The starting design was a 120-residue nanobody modelled against a glutaredoxin from Actinomycetes.

Target sequence: MHEVTVMTREGCHACADAISDVRRICAELGVSWSEQDVDADPELRAEYGDRIPVFLIDGVEHGYWKIEEDRFRRALAR

Starting nanobody: QVQLVETGGGLVQAGGSLRLSCAASGNISSIDDMGWFRQAPGKQRELVAAILPGGDIYYADSVKGRFTISRDNTKGSVYLQMNSLKPEDTAVYYCAAVLELDDYRPALYWGRGTQVTVSS

The predicted pose of the binder on its target:
Amino acid sequence: MHEVTVMTREGCHACADAISDVRRICAELGVSWSEQDVDADPELRAEYGDRIPVFLIDGVEHGYWKIEEDRFRRALAR
Amino acid sequence: QVQLVETGGGLVQAGGSLRLSCAASGNISSIDDMGWFRQAPGKQRELVAAILPGGDIYYADSVKGRFTISRDNTKGSVYLQMNSLKPEDTAVYYCAAVLELDDYRPALYWGRGTQVTVSS
């Protein structure tokens, strides 16, 4: 079973939209997910902060910015 | 690998328009998502607009109705039409592209940026 992480920042509207999609799809599939504020950790800010939102599946970057639903579902089905 | 080159930036009065272009060279057949970011002095780089290969589009709330993103998948180009510009749109604008490389990981590439300055 996969685990999804969304790298976000406070006040990021794209992040709010992405979280809405991730929450819905992960609930439908029974997949665990979490949100991680990149500004809470200097290493996360350095790693991800200039390209948020970032979607990770099992700790590996899957995509950015906007969920493409079919692509995301296929990645989680593997 | 791709290289991205932005053009079309410049100085414009508030209420004016600019059209940014981003040309890709290299492995353009592997480009998936494309987008525009901007960064004003002392501020964080922020997503302005993104466009997926199938045409799905995201716009930041601050630019909705004023900016239009489009792409030409054959050329590997992405465009940003910016209308009704405001001084708060002043920033360096960066083109970004995501490639699906061999064997399961995306690669994110950036252009060098182009300055947009909107005077009141």
């Amino acid at each position: 079973m996969h685990e999804v992480t969304v790298m976000t920042r406070e006040g990021c509207h794209a992040c709010a939209d992405a979280i809405s999609d991730v929450r819905r799809i992960c609930a439908e599939l029974g997949v665990s997910w979490s949100e991680q504020d990149v500004d809470a950790d200097p290493e996360l800010r350095a790693e991800y902060g200039d390209r948020i939102p970032v979607f990770l599946i099992d700790g590996v970057e899957h995509g950015y910015w906007k969920i493409e639903e079919d692509r995301f579902r296929r990645a989680l089905a593997r | 690998q791709v290289q991205l080159v932005e053009t079309g930036g410049g100085l414009v009065q508030a209420g004016g328009s600019l059209r940014l272009s981003c040309a890709a060279s290299g492995n353009i057949s592997s480009i998936d998502d494309m987008g525009w970011f901007r960064q004003a002095p002392g501020k964080q780089r922020e997503l302005v607009a993104a466009i997926l290969p199938g045409g799905d589009i995201y716009y930041a709330d601050s630019v909705k109705g004023r900016f239009t993103i489009s792409r030409d998948n054959t050329k590997g180009s992405v465009y940003l039409q910016m209308n009704s510009l405001k001084p708060e749109d002043t920033a360096v604008y960066y083109c970004a592209a995501v490639l699906e490389l061999d064997d399961y990981r995306p690669a994110l590439y950036w252009g060098r940026g182009t300055q947009v300055t909107v005077s009141s």

Residues are numbered sequentially along each chain, not by an antibody scheme, and all mutations were in the binder. Structures and binding outcomes alike were computed, not measured.

The nanobody surrounded target Trp65 with Asp33, Phe37, Leu47, Ala96, Val98 and Leu108. Its CDR3 lay against target Glu61, His62 and Tyr64, its CDR2 reached Ala14, Lys66 and Glu68, and Asp33 in CDR1 formed a salt bridge with target Arg71. This design was the first lead.

## Positions 35 and 56

The first variant changed glycine 35 to serine in CDR1 and aspartate 56 to glutamate in CDR2. Gly35 had grazed target Trp65, and Asp56 had rested against Lys66. Affinity was estimated to be far lower than that of the current lead. No reliable pose emerged, leaving the cause uncertain.

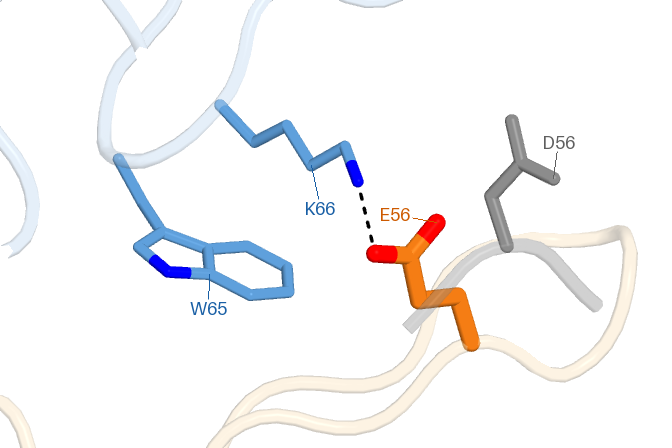
Aspartate 56 to glutamate near target Trp65 and Lys66, with the old side chain gray, the new one orange and target residues blue. Only one of the repeated predictions is pictured each time, with dashes for its possible hydrogen bonds; the text goes by what most predictions agree on, which may be fewer bonds.

## Position 96

CDR3 Ala96 lay against target Trp65. Following mutation of alanine 96 to phenylalanine, the target was predicted to be bound much worse. The complex could not be modelled confidently, perhaps because the ring crowded the tryptophan.

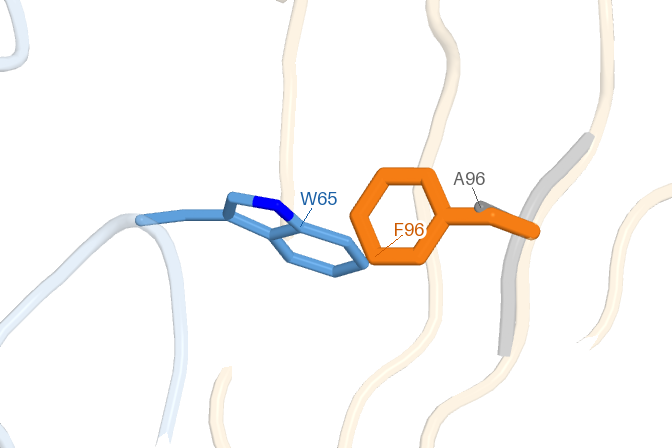
Alanine 96 to phenylalanine beside target Trp65, overlaid on the earlier design's pose.

## Positions 32 and 106

Aspartate 32 to serine, in CDR1, was paired with proline 106 to asparagine, in CDR3. Asp32 had brushed target Arg71, while Pro106 had contacted Glu61, His62 and Tyr64. The pair seemed strongly unfavorable to predicted binding. Without a dependable pose, neither mutation could be singled out.

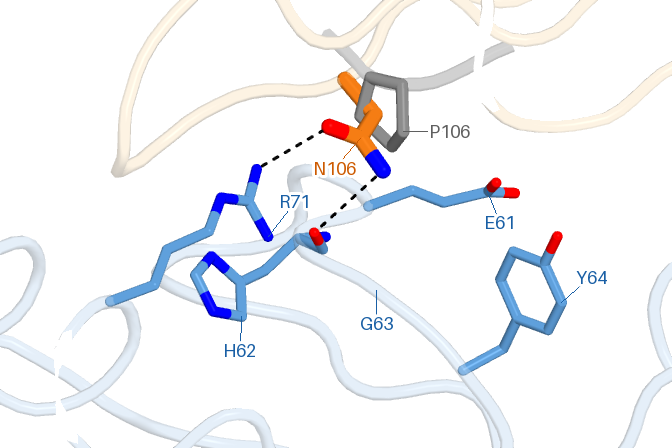
Proline 106 to asparagine near target Glu61, His62 and Tyr64.

## Positions 52 and 58

In CDR2, Leu52 touched target Lys66 and Glu68, and Tyr58 lay on Ala14, hydrogen bonding to its backbone. Where leucine 52 to asparagine and tyrosine 58 to histidine were introduced, predicted affinity fell sharply. The binder's placement became uncertain; the smaller, more polar side chains may have failed to maintain those contacts.

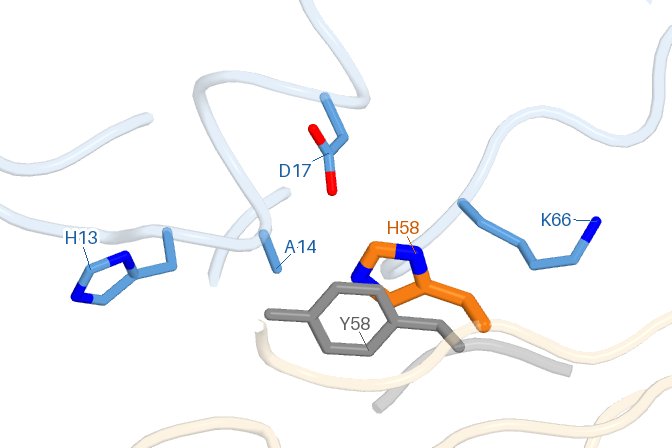
Tyrosine 58 to histidine near target His13, Ala14 and Lys66.

## Positions 35 and 52

Glycine 35 to serine, beside target Trp65, was combined with leucine 52 to isoleucine, against Lys66 and Glu68. Binding was predicted to be greatly weakened, again without a trustworthy pose. Serine 35, shared with the first variant, was a suspect but was never tested alone.

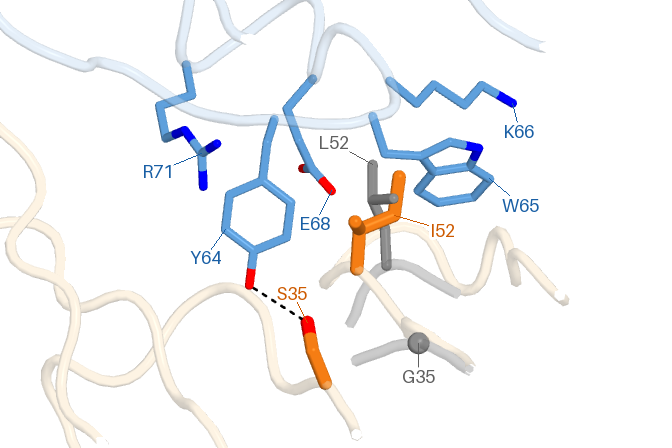
Leucine 52 to isoleucine and glycine 35 to serine near target Trp65, Lys66 and Glu68.

## Positions 35 and 100

Glycine 35 to alanine, next to target Trp65, accompanied glutamate 100 to glycine, at a CDR3 position with no persistent target contact. The mutant's predicted binding was diminished. Ala35 met Trp65, but the pose shifted, breaking the Asp33 salt bridge and bringing binder Asp56 near the like-charged target Glu68. Position 35 may have had little room for a side chain.

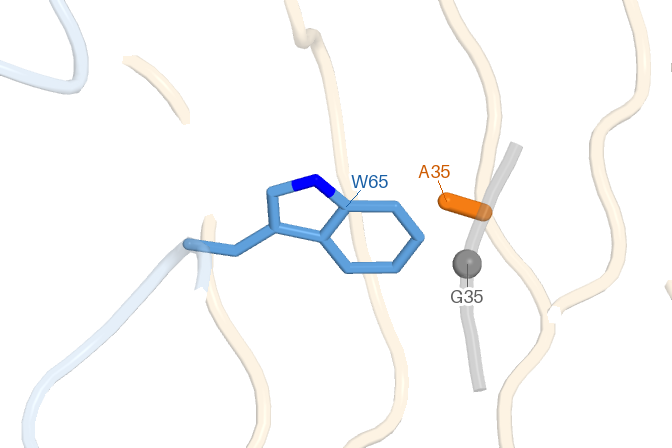
Glycine 35 to alanine beside target Trp65.

## Positions 32 and 106

Aspartate 32 to glutamate, at the edge of target Arg71, was made with proline 106 to alanine, over Glu61, His62 and Tyr64. Affinity was estimated to be higher, and this variant became the current lead. The Ala106 backbone hydrogen bonded to target Tyr64 and the Glu61 backbone. Binder Glu100 replaced Asp33 as the salt-bridge partner of Arg71, although Glu32 and Asp33 now sat near the acidic target Glu68. Alanine has the backbone NH that proline lacks, plausibly helping CDR3 pair with the target strand, but the mutations were not separated.

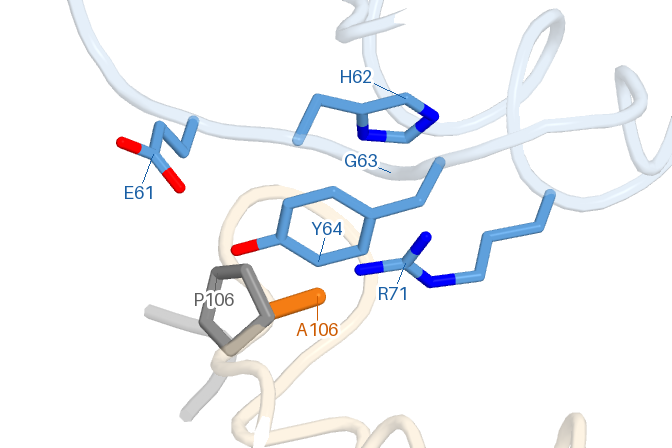
Proline 106 to alanine near target Glu61, His62 and Tyr64.

## Positions 103 and 108

In the new lead's CDR3, Asp103 formed a salt bridge with target Arg74 and backbone hydrogen bonds to His62 and Arg71, while Leu108 contacted Arg51, Tyr64 and Trp65. Following aspartate 103 to glycine and leucine 108 to phenylalanine, much poorer binding was expected. Phe108 kept the same neighbors, but Gly103 retained only glancing contacts, and binder Ala106 lost its bond to Tyr64. The loop had probably lost an anchor.

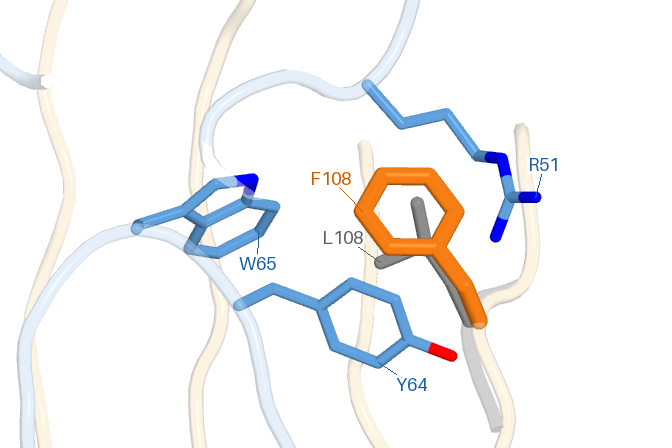
Leucine 108 to phenylalanine among target Arg51, Tyr64 and Trp65.

## Position 100

Glutamate 100 to aspartate shortened the salt-bridge partner of target Arg71. This seemed highly unfavorable to predicted binding. The bridge survived, but Asp100 lay near target Glu68, and binder Phe37 lost contact with Arg51. Charge repulsion may have contributed, though the contacts did not fully explain so large a drop.

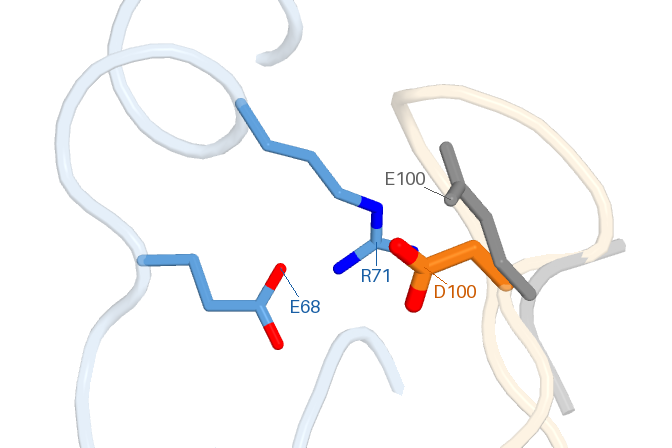
Glutamate 100 to aspartate near target Glu68 and Arg71.

## Position 96

Ala96 still lay against target Trp65. Where alanine 96 to phenylalanine was made in the current lead, predicted affinity declined. Phe96 touched Trp65, but binder Asp33 and Leu47 no longer did, suggesting that the extra bulk displaced other parts of the pocket.

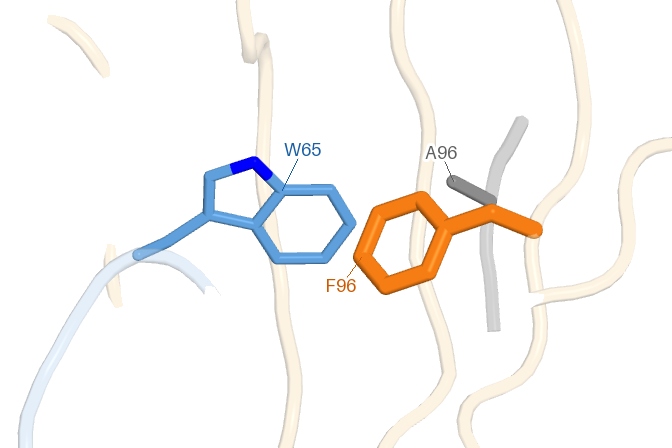
Alanine 96 to phenylalanine against target Trp65.

## Positions 32 and 33

Glutamate 32 to histidine and aspartate 33 to asparagine removed the CDR1 acids near target Glu68; Asp33 had also touched Trp65. Binding was predicted to be severely weakened. No reliable pose was obtained, and any relief of repulsion evidently did not compensate.

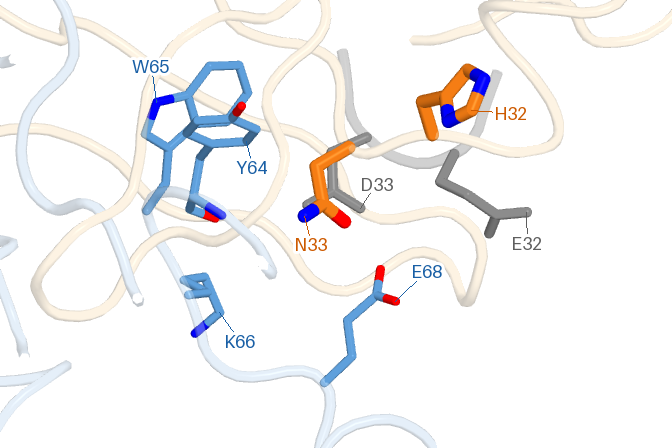
Aspartate 33 to asparagine and glutamate 32 to histidine near target Trp65 and Glu68, overlaid on the earlier design's pose.

## Positions 102 and 104

Aspartate 102 to glutamate was paired with tyrosine 104 to threonine in CDR3. The Asp102 backbone had bonded to target Arg71. Tyr104 had covered target Ile57 and Val60 and hydrogen bonded to Ile57, Asp58 and His62. The mutant's modelled binding was greatly diminished. The backbone bonds to Arg71 and His62 persisted, but Thr104 lost the other contacts, probably being too short to reach the hydrophobic patch.

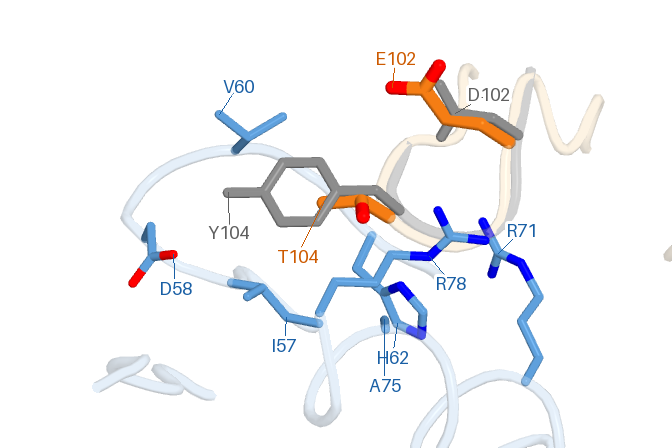
Tyrosine 104 to threonine and aspartate 102 to glutamate near target Ile57, Val60, His62 and Arg71.

## Positions 104 and 108

Tyrosine 104 to leucine, over target Ile57 and Val60, came with leucine 108 to isoleucine, against Arg51, Tyr64 and Trp65. Affinity was estimated to be lower than the current lead's. Both residues kept their packing partners, although Leu104 lacked the tyrosine's hydrogen bonds to Ile57 and Asp58. Either that loss or isoleucine's different branching could have been responsible.

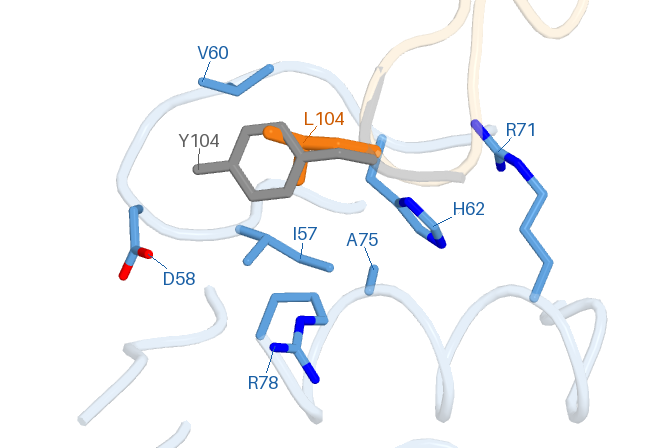
Tyrosine 104 to leucine near target Ile57, Asp58 and Val60.

## Positions 100 and 106

Glu100 paired with target Arg71, and the Ala106 backbone with Glu61 and Tyr64. Following glutamate 100 to tyrosine and alanine 106 to proline, the target was predicted to be bound far worse. Both residues still touched the target, but the salt bridge and those hydrogen bonds disappeared, as did backbone bonds from binder residues 102, 104 and 105. Packing apparently could not replace this polar network.

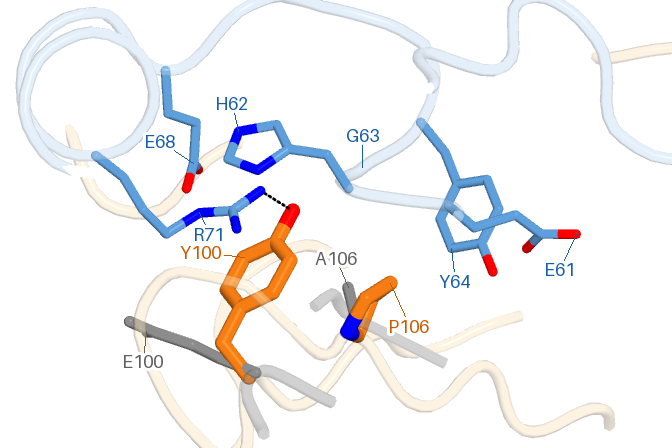
Alanine 106 to proline and glutamate 100 to tyrosine near target Glu61, Tyr64 and Arg71.

## Position 53

Proline 53 to glutamate altered a CDR2 residue that only skimmed target Glu68. It seemed inconsequential for predicted binding, and the lead was retained. Glu53 made no lasting target contact, consistent with a peripheral position.

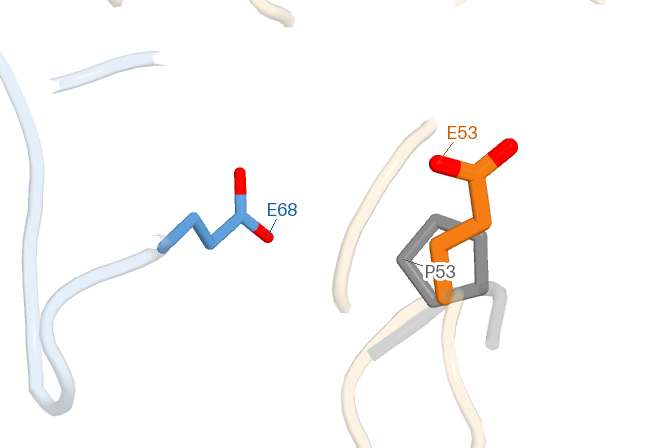
Proline 53 to glutamate near target Glu68.

## Position 52

Leu52 lay against target Lys66 and Glu68. Where leucine 52 to phenylalanine was made, predicted affinity climbed, giving a new lead. Phe52 contacted Trp65 and Lys66, and binder Asp56 gained a salt bridge with Lys66, although binder Asp61 lost hold of target His13. The larger ring probably enclosed the tryptophan more completely.

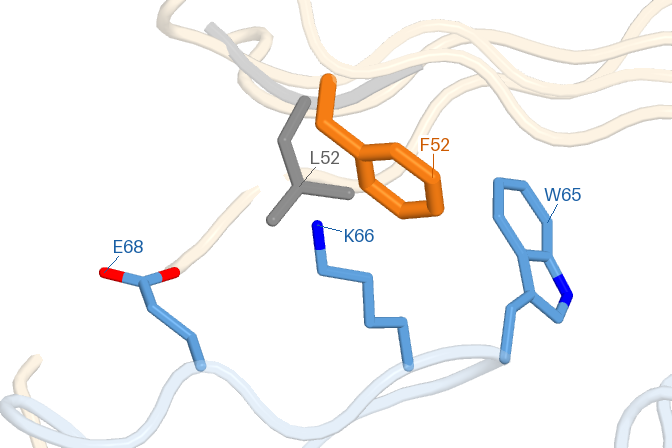
Leucine 52 to phenylalanine near target Trp65, Lys66 and Glu68.

## Positions 105 and 108

Arginine 105 to serine joined leucine 108 to threonine in CDR3. Arg105 had rested on target Val60, its backbone bonded to Arg71, and Leu108 had contacted Arg51, Tyr64 and Trp65. Binding was predicted to be much weakened. No convincing pose resulted; both shorter side chains may have given up useful packing.

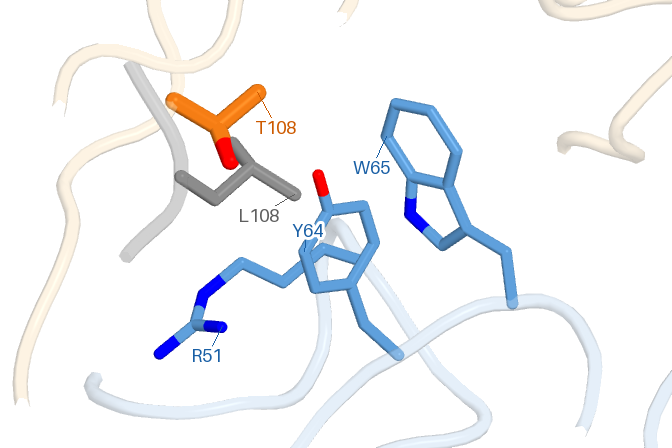
Leucine 108 to threonine near target Arg51, Tyr64 and Trp65.

## Positions 104 and 107

Tyrosine 104 to leucine, over target Ile57 and Val60, was combined with alanine 107 to serine, at the fringe of Tyr64. The mutant's predicted binding was enhanced, and it became the lead. Leu104 kept the hydrophobic contacts and the backbone bond to His62, Ser107 remained marginal, and binder Asp61 touched target His13 again. These contacts did not clearly explain the gain. They suggested that the tyrosine hydroxyl was dispensable and that isoleucine 108 may have caused the earlier decline, although the backgrounds differed.

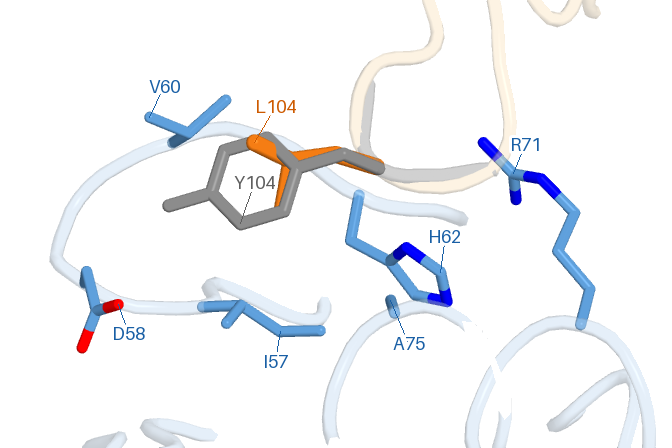
Tyrosine 104 to leucine near target Ile57, Val60 and His62.

## The resulting design

The best design overall carried aspartate 32 to glutamate, leucine 52 to phenylalanine, tyrosine 104 to leucine, proline 106 to alanine and alanine 107 to serine. It was predicted to bind far better than the start, with a confidently modelled interface.

Final nanobody: QVQLVETGGGLVQAGGSLRLSCAASGNISSIEDMGWFRQAPGKQRELVAAIFPGGDIYYADSVKGRFTISRDNTKGSVYLQMNSLKPEDTAVYYCAAVLELDDLRASLYWGRGTQVTVSS

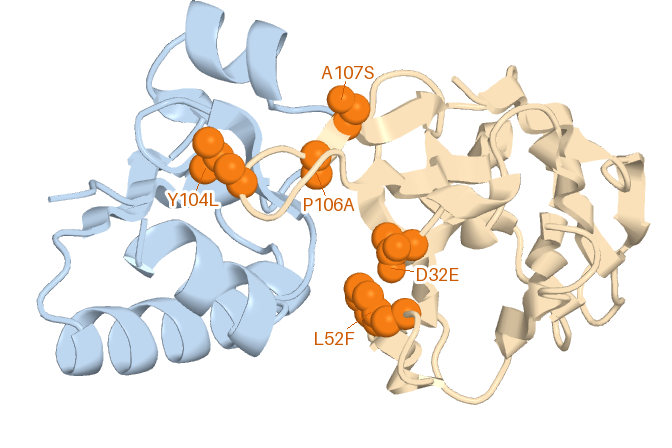
The final complex, with the target pale blue, the binder pale orange and side chains differing from the start as orange spheres.

The predictions favored a binder that enclosed target Trp65, with an aromatic ring at position 52, alanine at 96, glycine at 35 and leucine at 108, supported by Phe37, Leu47 and Val98. They also favored a CDR3 backbone able to hydrogen bond along target Glu61, His62 and Tyr64, with alanine at 106, and a hydrophobic residue at 104 long enough to cover Ile57 and Val60. Binder acids suited the target's basic residues: Glu100 for Arg71, Asp103 for Arg74 and Asp56 for Lys66.

Single mutations argued against bulk at binder position 96 and a shorter acid at 100. Paired mutations argued, less conclusively, against side chains at 35, proline at 106, short residues at 103 to 105, replacing Leu108 or Tyr58, and neutralizing the CDR1 acids.